The target was a bacterial phosphoribosylglycinamide formyltransferase, an enzyme of purine biosynthesis.

Target sequence: MTHRLAIILSGRGSNFEAIADAVARGEIPDTEIVAVISDVPSAPGLASARARGLPAHAVDRGAFANRRAHEEEVLQILAASGPDLICLAGYMRVLSPEFVGKFRGRILNVHPSLLPKYPGLESQRRALEAGETESGCTVHVVDQGTDTGPVVLQVRVPILPGDTPELLSGRILRREHEAYPEAIRRFLAAGRP

Starting minibinder, 63 residues: MREIMRELMKVDRLALTEEEFDLYSDAKGAAVPYVLDDEILAKHSGYTEEQAEAIFEKFLAAR

Modelled complex:
């Protein structure tokens, strides 16, 4: 039985690359990536997908009259691809309640904080400004809230003296690349879709 | 744009009507690239910064 992953991203997609590498190495067993989708046609993550021979789909938000029409096209691609699990890898758009409902319990995201702390944007800056001594990343199931669904895996990362948001972000990102593939492996092994 | 994002982050998505959610979603999507200062993402947002502010005002009016 092969698990079918879809990836949705808006930018570079380094977490997508980490997931794809893990799949290719057999570190996430019995798994294939069946679609890589972006709302940004020039996203480097789409170019990476094409270079790996993976099915890549550009769904340019600017080509649609509104959010709903854009999302319906994304949903049509997902329906045709038949994924068991959707992995968000830096997707910047809000998924509608309808989208989340169709894939209830089958959407993962990684967020660069120790959720429930610092949901939303600029989590690293906010953690530094608050004087935290550690941060991290959280892989979680997506629900209708902002970064509020059940945690699958959480990894702690120290905040060091003199950290800037850039330095902290890089340190967290390296751990994200380890955490996200492992979280997917655990999630699929537990039979969670 | 940061102030707009702060206000949007306070919104209870589950309390919104379908029309309010559409405006909320577009306002948030329009604001994100400018908060992140990401020129490529802004190009594909579907909105200029001025249009993003206008969508936010529409959202407030619909509440």
């Amino acid at each position: 039985m092969t698990h079918r992953l879809a990836i949705i991203l808006s930018g570079r997609g380094s977490n997508f690359e980490a997931i794809a590498d893990a799949v290719a190495r057999g570190e996430i067993p019995d798994t294939e990536i069946v679609a890589v989708i972006s709302d940004v046609p020039s996203a480097p993550g789409l170019a990476s997908a094409r270079a790996r021979g993976l099915p890549a789909h550009a769904v340019d938000r600017g080509a649609f009259a509104n959010r709903r029409a854009h999302e319906e096209e994304v949903l049509q691609i997902l329906a045709a691809s038949g994924p068991d699990l959707i992995c968000l890898a830096g997707y910047m758009r809000v998924l509608s309640p309808e989208f989340v409902g169709k894939f209830r319990g089958r959407i993962l995201n990684v967020h660069p904080s120790l959720l429930p702390k610092y949901p939303g944007l600029e989590s690293q800056r906010r953690a530094l400004e608050a004087g935290e001594t550690e941060s991290g990343c959280t892989v979680h199931v997506v629900d209708q809230g902002t970064d509020t669904g059940p945690v699958v895996l959480q990894v702690r990362v120290p905040i060091l003296p003199g950290d800037t948001p850039e330095l902290l972000s890089g340190r967290i990102l390296r751990r994200e690349h380890e955490a996200y593939p492992e979280a997917i492996r655990r999630f699929l092994a537990a039979g969670r879709p | 744009m940061r102030e707009i994002m702060r206000e949007l982050m306070k919104v209870d998505r589950l309390a919104l009507t379908e029309e309010e959610f559409d405006l909320y979603s577009d306002a948030k999507g329009a604001a994100v690239p400018y908060v992140l200062d990401d020129e490529i993402l802004a190009k594909h947002s579907g909105y200029t910064e001025e249009q993003a502010e206008a969508i936010f005002e529409k959202f407030l009016a619909a509440r």

The target site comprised loops and neighbouring helices. It offered nonpolar side chains, including V40, M92, V94 and L121, alongside the basic R61, R67 and R68 and the acidic E122 and E129. All structures and binding effects were computed rather than measured, and may be mistaken.

## Trial 1: position 26

With D26→E, in binder helix 2, predicted affinity went down. The substitution kept the negative charge and lengthened the side chain by one methylene group. Neither design could be placed reliably on the target, so contacts could not explain the result. The starting design remained the template, the best design so far and the basis for the next trial.

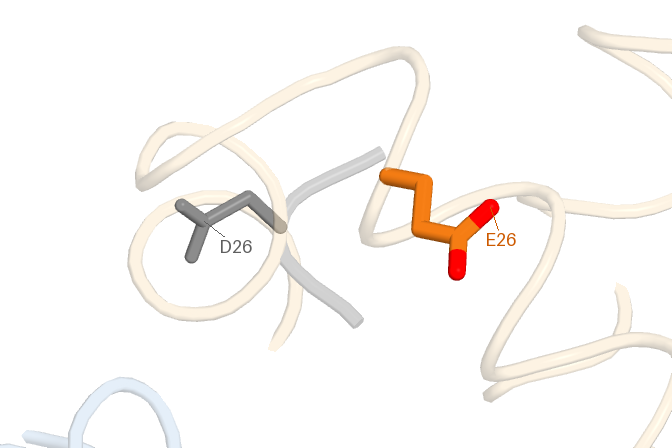
D26→E, with the old binder overlaid on the new pose, the old side chain gray and the new orange; target residues, blue in close-ups, were too distant to draw. Each close-up shows one of several predicted models, with close polar atoms joined by dashes; a bond that most other predictions lack is treated as absent in the text.

## Trial 2: lysine at position 13

Variant R13→K, assessed against the target, showed a predicted loss in affinity. This position, in the loop after binder helix 1, stayed positive but gave up its guanidinium group. The binding geometry remained uncertain, and the substitution was dropped.

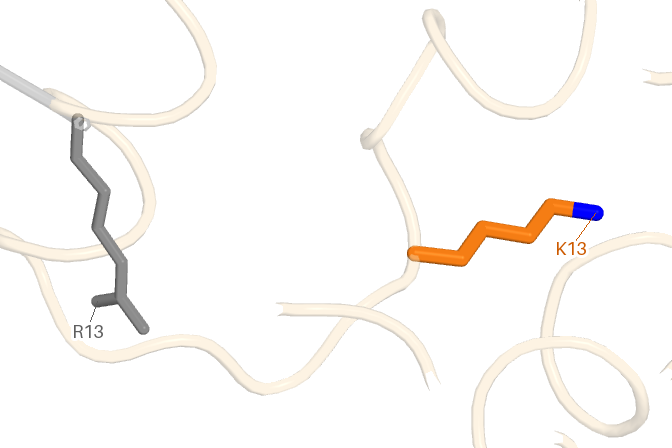
R13→K, with the old binder overlaid on the new pose and no target residue nearby.

## Trial 3: asparagine at position 13

The change R13→N was predicted to loosen the binder's hold on the target. A short, neutral amide thus also fared worse than arginine, although no dependable contacts showed why. The template kept R13.

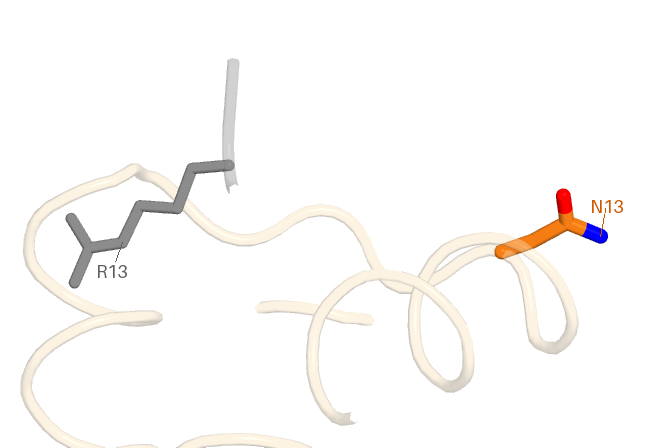
R13→N, with the old binder superposed on the new pose and no target residue within drawing range.

## Trial 4: position 22

Given D22→K, the variant was expected to fall short of the template in binding the target. The substitution reversed a charge on binder helix 2, but its partners, if any, could not be identified. Aspartate was retained.

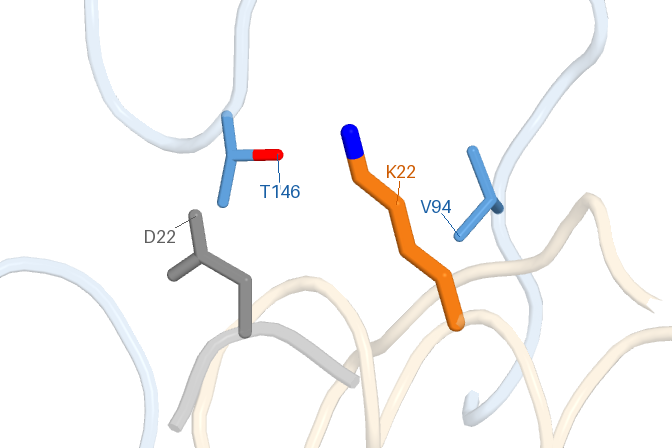
D22→K near target V94 and T146, with the old binder overlaid on the new pose.

## Trial 5: positions 14, 25 and 35

With L14→M + S25→D + V35→I, computed affinity fell. The binder gained a flexible methionine in its first loop, plus an acid and a larger branched side chain in helix 2. No trustworthy pose emerged, the effects could not be separated, and all three were discarded.

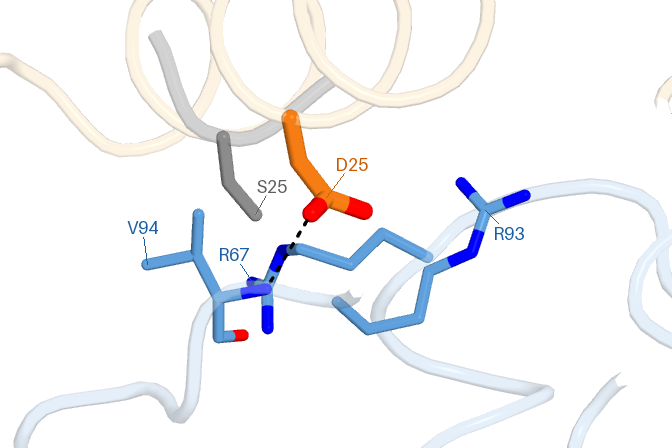
S25→D with target R67, R93 and V94.

## Trial 6: positions 26, 44 and 45

Variant D26→S + H44→E + S45→A registered a loss in modelled affinity. It removed an acid from binder helix 2, added one to helix 3 and deleted a hydroxyl from the following loop. The interface was too uncertain to suggest a cause, and the template stood.

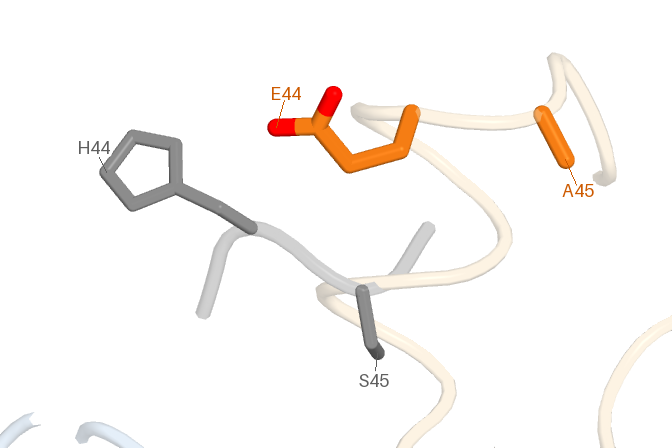
H44→E + S45→A, with the old binder overlaid on the new pose and no target residue nearby.

## Trial 7: position 32

The change V32→I left the binder's predicted hold about the same. An extra carbon on this nonpolar helix 2 residue appeared tolerable, though neither design had a well-defined placement. Valine was kept.

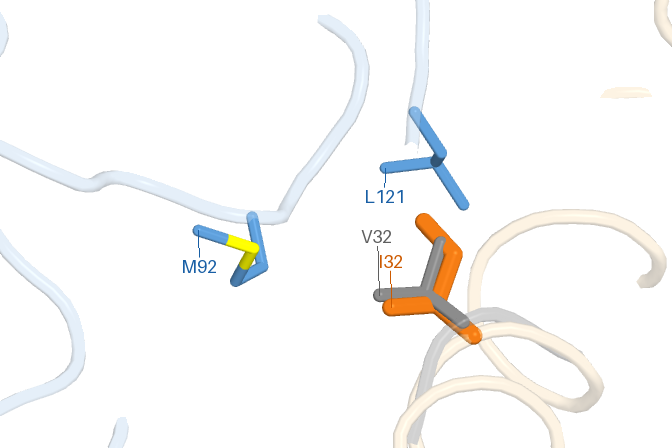
V32→I with target M92 and L121.

## Trial 8: tryptophan at position 47

Given Y47→W, the variant was expected to bind less well than the template. A larger indole replaced the phenol in the loop after binder helix 3. No reliable contacts accounted for the decline, and the substitution was set aside.

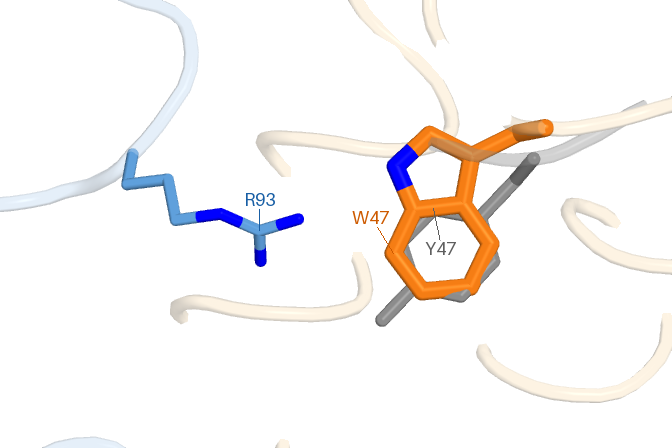
Y47→W near target R93, with the old binder superposed on the new pose.

## Trial 9: leucine at position 47

With Y47→L, predicted affinity dropped. Tyrosine was therefore preferred over both a larger aromatic and a smaller aliphatic residue, and was retained. With the pose still unresolved, the reason was unknown.

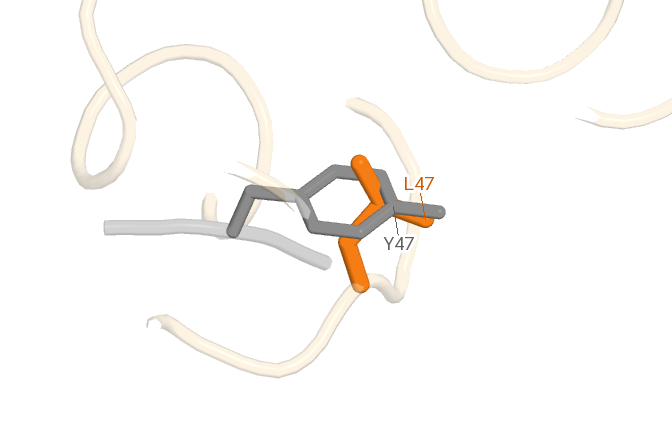
Y47→L, with the old binder overlaid on the new pose and no target residue close enough to show.

## Trial 10: positions 9, 26 and 41

Variant M9→N + D26→E + L41→Y showed a predicted gain in affinity and became the template. Unlike its predecessor, it had a credible pose. Binder N9, in helix 1, only grazed target L121. Binder E26 formed a salt bridge with target R61, lay against R67 and hydrogen-bonded to the R67 backbone. Binder Y41, in helix 3, hydrogen-bonded to target D39 and rested against target V40 and M92.

Tyrosine plausibly suited this mixed patch by pairing a nonpolar ring with a hydroxyl that leucine lacks. No substitution could be credited alone, however. D26→E had been unfavorable by itself, so any benefit from it presumably depended on the others.

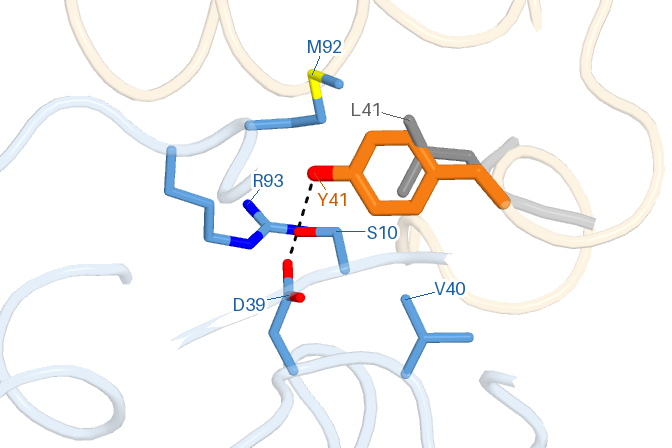
L41→Y with target S10, D39, V40, M92 and R93.

## Trial 11: position 28

The change K28→Y was predicted to tighten the binder's hold greatly, and was carried forward. The lysine, in helix 2, had touched target V94, whereas the tyrosine reached both V94 and L121. A broad ring probably covered these nonpolar residues better, without the cost of shielding a charge from water. Elsewhere, binder R2 gained a salt bridge with target E129 and lost its packing against E122.

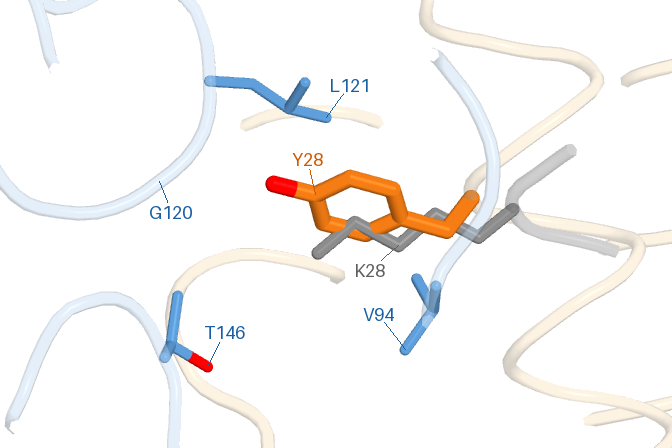
K28→Y with target V94, G120, L121 and T146.

## Trial 12: positions 2, 11 and 40

Given R2→E + V11→T + I40→V, the variant was expected to fall far short of the template. Previously, binder R2 in helix 1 had formed salt bridges with target E122 and E129 while lying against the like-charged R125. Binder V11, in the first loop, had brushed target T146, and binder I40, in helix 3, had contacted target M92.

The variant could no longer be positioned reliably and was discarded. Repulsion from placing glutamate beside two target acids was a likely contributor, but was not isolated from the other substitutions.

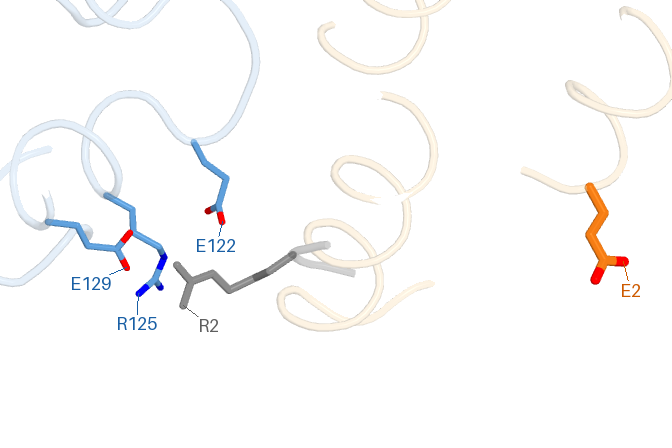
R2→E with target E122, R125 and E129, the variant overlaid on the earlier design's pose.

## Trial 13: positions 13, 39 and 42

With R13→I + E39→P + A42→R, computed affinity fell sharply, and the template was unchanged. Binder R13 had lain against target V94 and T146, hydrogen-bonding to T146 and the G145 backbone. Isoleucine, whose side chain cannot hydrogen-bond, met target P97 instead.

Binder E39, in helix 3, had hydrogen-bonded to target R12, S14 and N15, largely through their backbone, and touched target G13 and L173. Proline, lacking both the carboxylate and a backbone NH, made no persistent contact, and neither did either residue at binder position 42. The pose shifted, and binder R2 lost its bridge to target E129. The lost polar interactions may have outweighed new packing by binder L36 and I40.

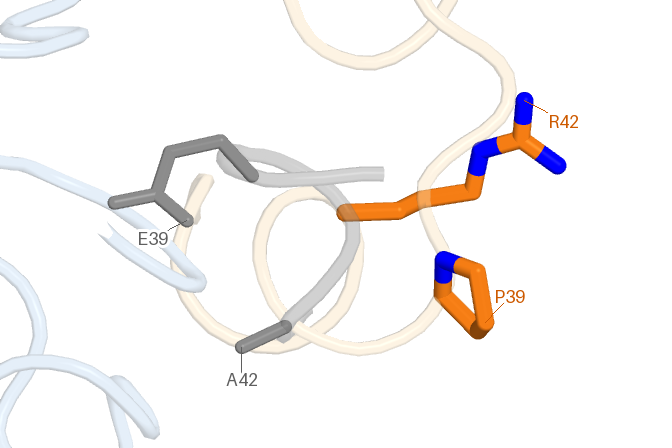
E39→P + A42→R, with the old binder overlaid on the new pose and no target residue nearby.

## Trial 14: positions 13, 39 and 58

Variant R13→I + E39→P + K58→R showed a predicted loss in affinity and was not adopted. Binder I13 touched target G145 without arginine's hydrogen bonds, and P39 again lost the glutamate's contacts. Position 58, in binder helix 4, had no stable partner before or after.

As the pose moved, binder helix 1 lost packing against target L121, E122 and R125, while binder L36 and Y41 gained it around target M92. The second decline cast suspicion on the shared pair of substitutions without distinguishing between them.

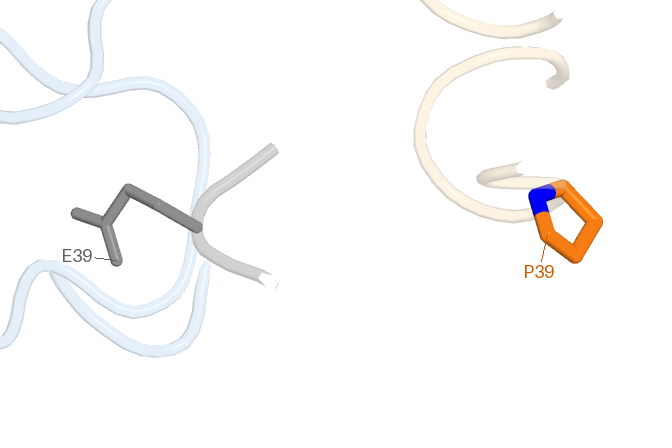
E39→P, with the old binder superposed on the new pose and no target residue within drawing range.

## Trial 15: positions 40, 42 and 44

The change I40→F + A42→K + H44→N, all in helix 3, was predicted to tighten the binder's hold and was adopted. Where binder I40 had contacted target M92, F40 spread across target G11, V40, S42, A43 and P44, small residues that plausibly left room for a flat ring. Binder H44 had scarcely reached target V40, whereas N44 settled against it and hydrogen-bonded to target S42. Binder position 42 still had no lasting contact.

In the shifted pose, binder V32, L36 and Y41 gained packing against target L121, M92 and S10, respectively. Binder L8 lost target L121, and binder E39 lost its backbone hydrogen bond to target R12 and its contact with G13. The contacts pointed to F40 and N44, but neither was tested alone.

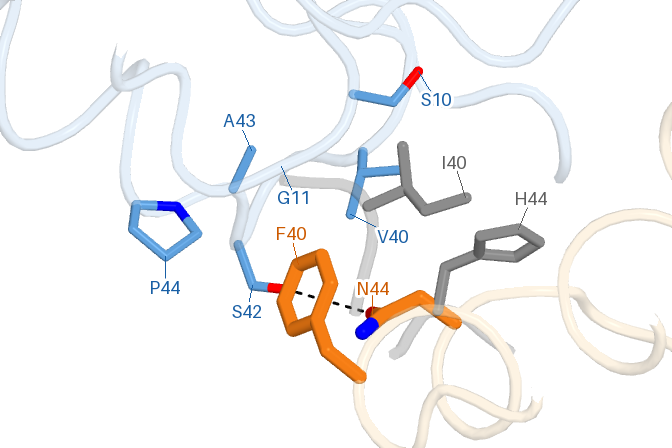
I40→F + H44→N with target S10, G11, V40, S42, A43 and P44, the old binder overlaid on the new pose.

## Best design and target preferences

The best design came from trial 15 and carried M9→N + D26→E + K28→Y + I40→F + L41→Y + A42→K + H44→N. It had a confidently modelled interface and was predicted to bind far better than the start.

Final sequence: MREIMRELNKVDRLALTEEEFDLYSEAYGAAVPYVLDDEFYKKNSGYTEEQAEAIFEKFLAAR

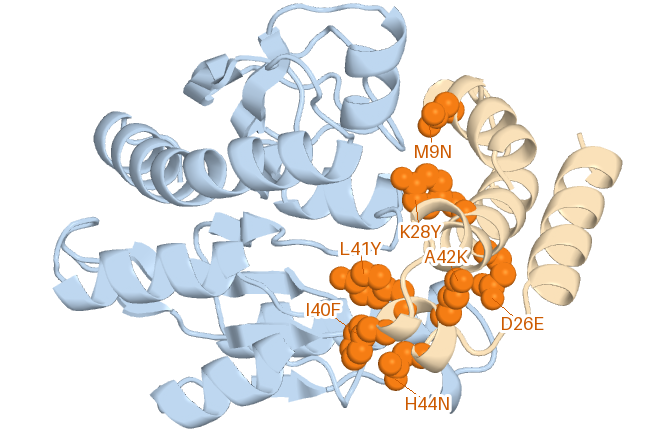
The final complex, with the target pale blue, the binder pale orange and side chains differing from the start as orange spheres.

The predictions favored aromatic side chains over the target's nonpolar loop residues. The clearest case was binder Y28 against target V94 and L121, the only gain traced to a single substitution. Binder F40 and Y41, each introduced within a group, covered the region around target G11, V40 and M92. Binder M5, F21, Y24, V32, V35 and L36 extended the modelled packing surface.

Around it, the predictions favored complementary charges: binder R2 against target E122 and E129, and acids at binder positions 18, 22 and 26 against the target's R61, R67 and R68 patch. Hydrogen-bonding side chains at binder positions 9, 13 and 44 engaged the target's L121 backbone, T146 and S42, respectively. The predictions disfavored replacing binder R13 or Y47 and reversing the charge of D22, as well as combinations that placed glutamate at binder position 2 or proline at position 39.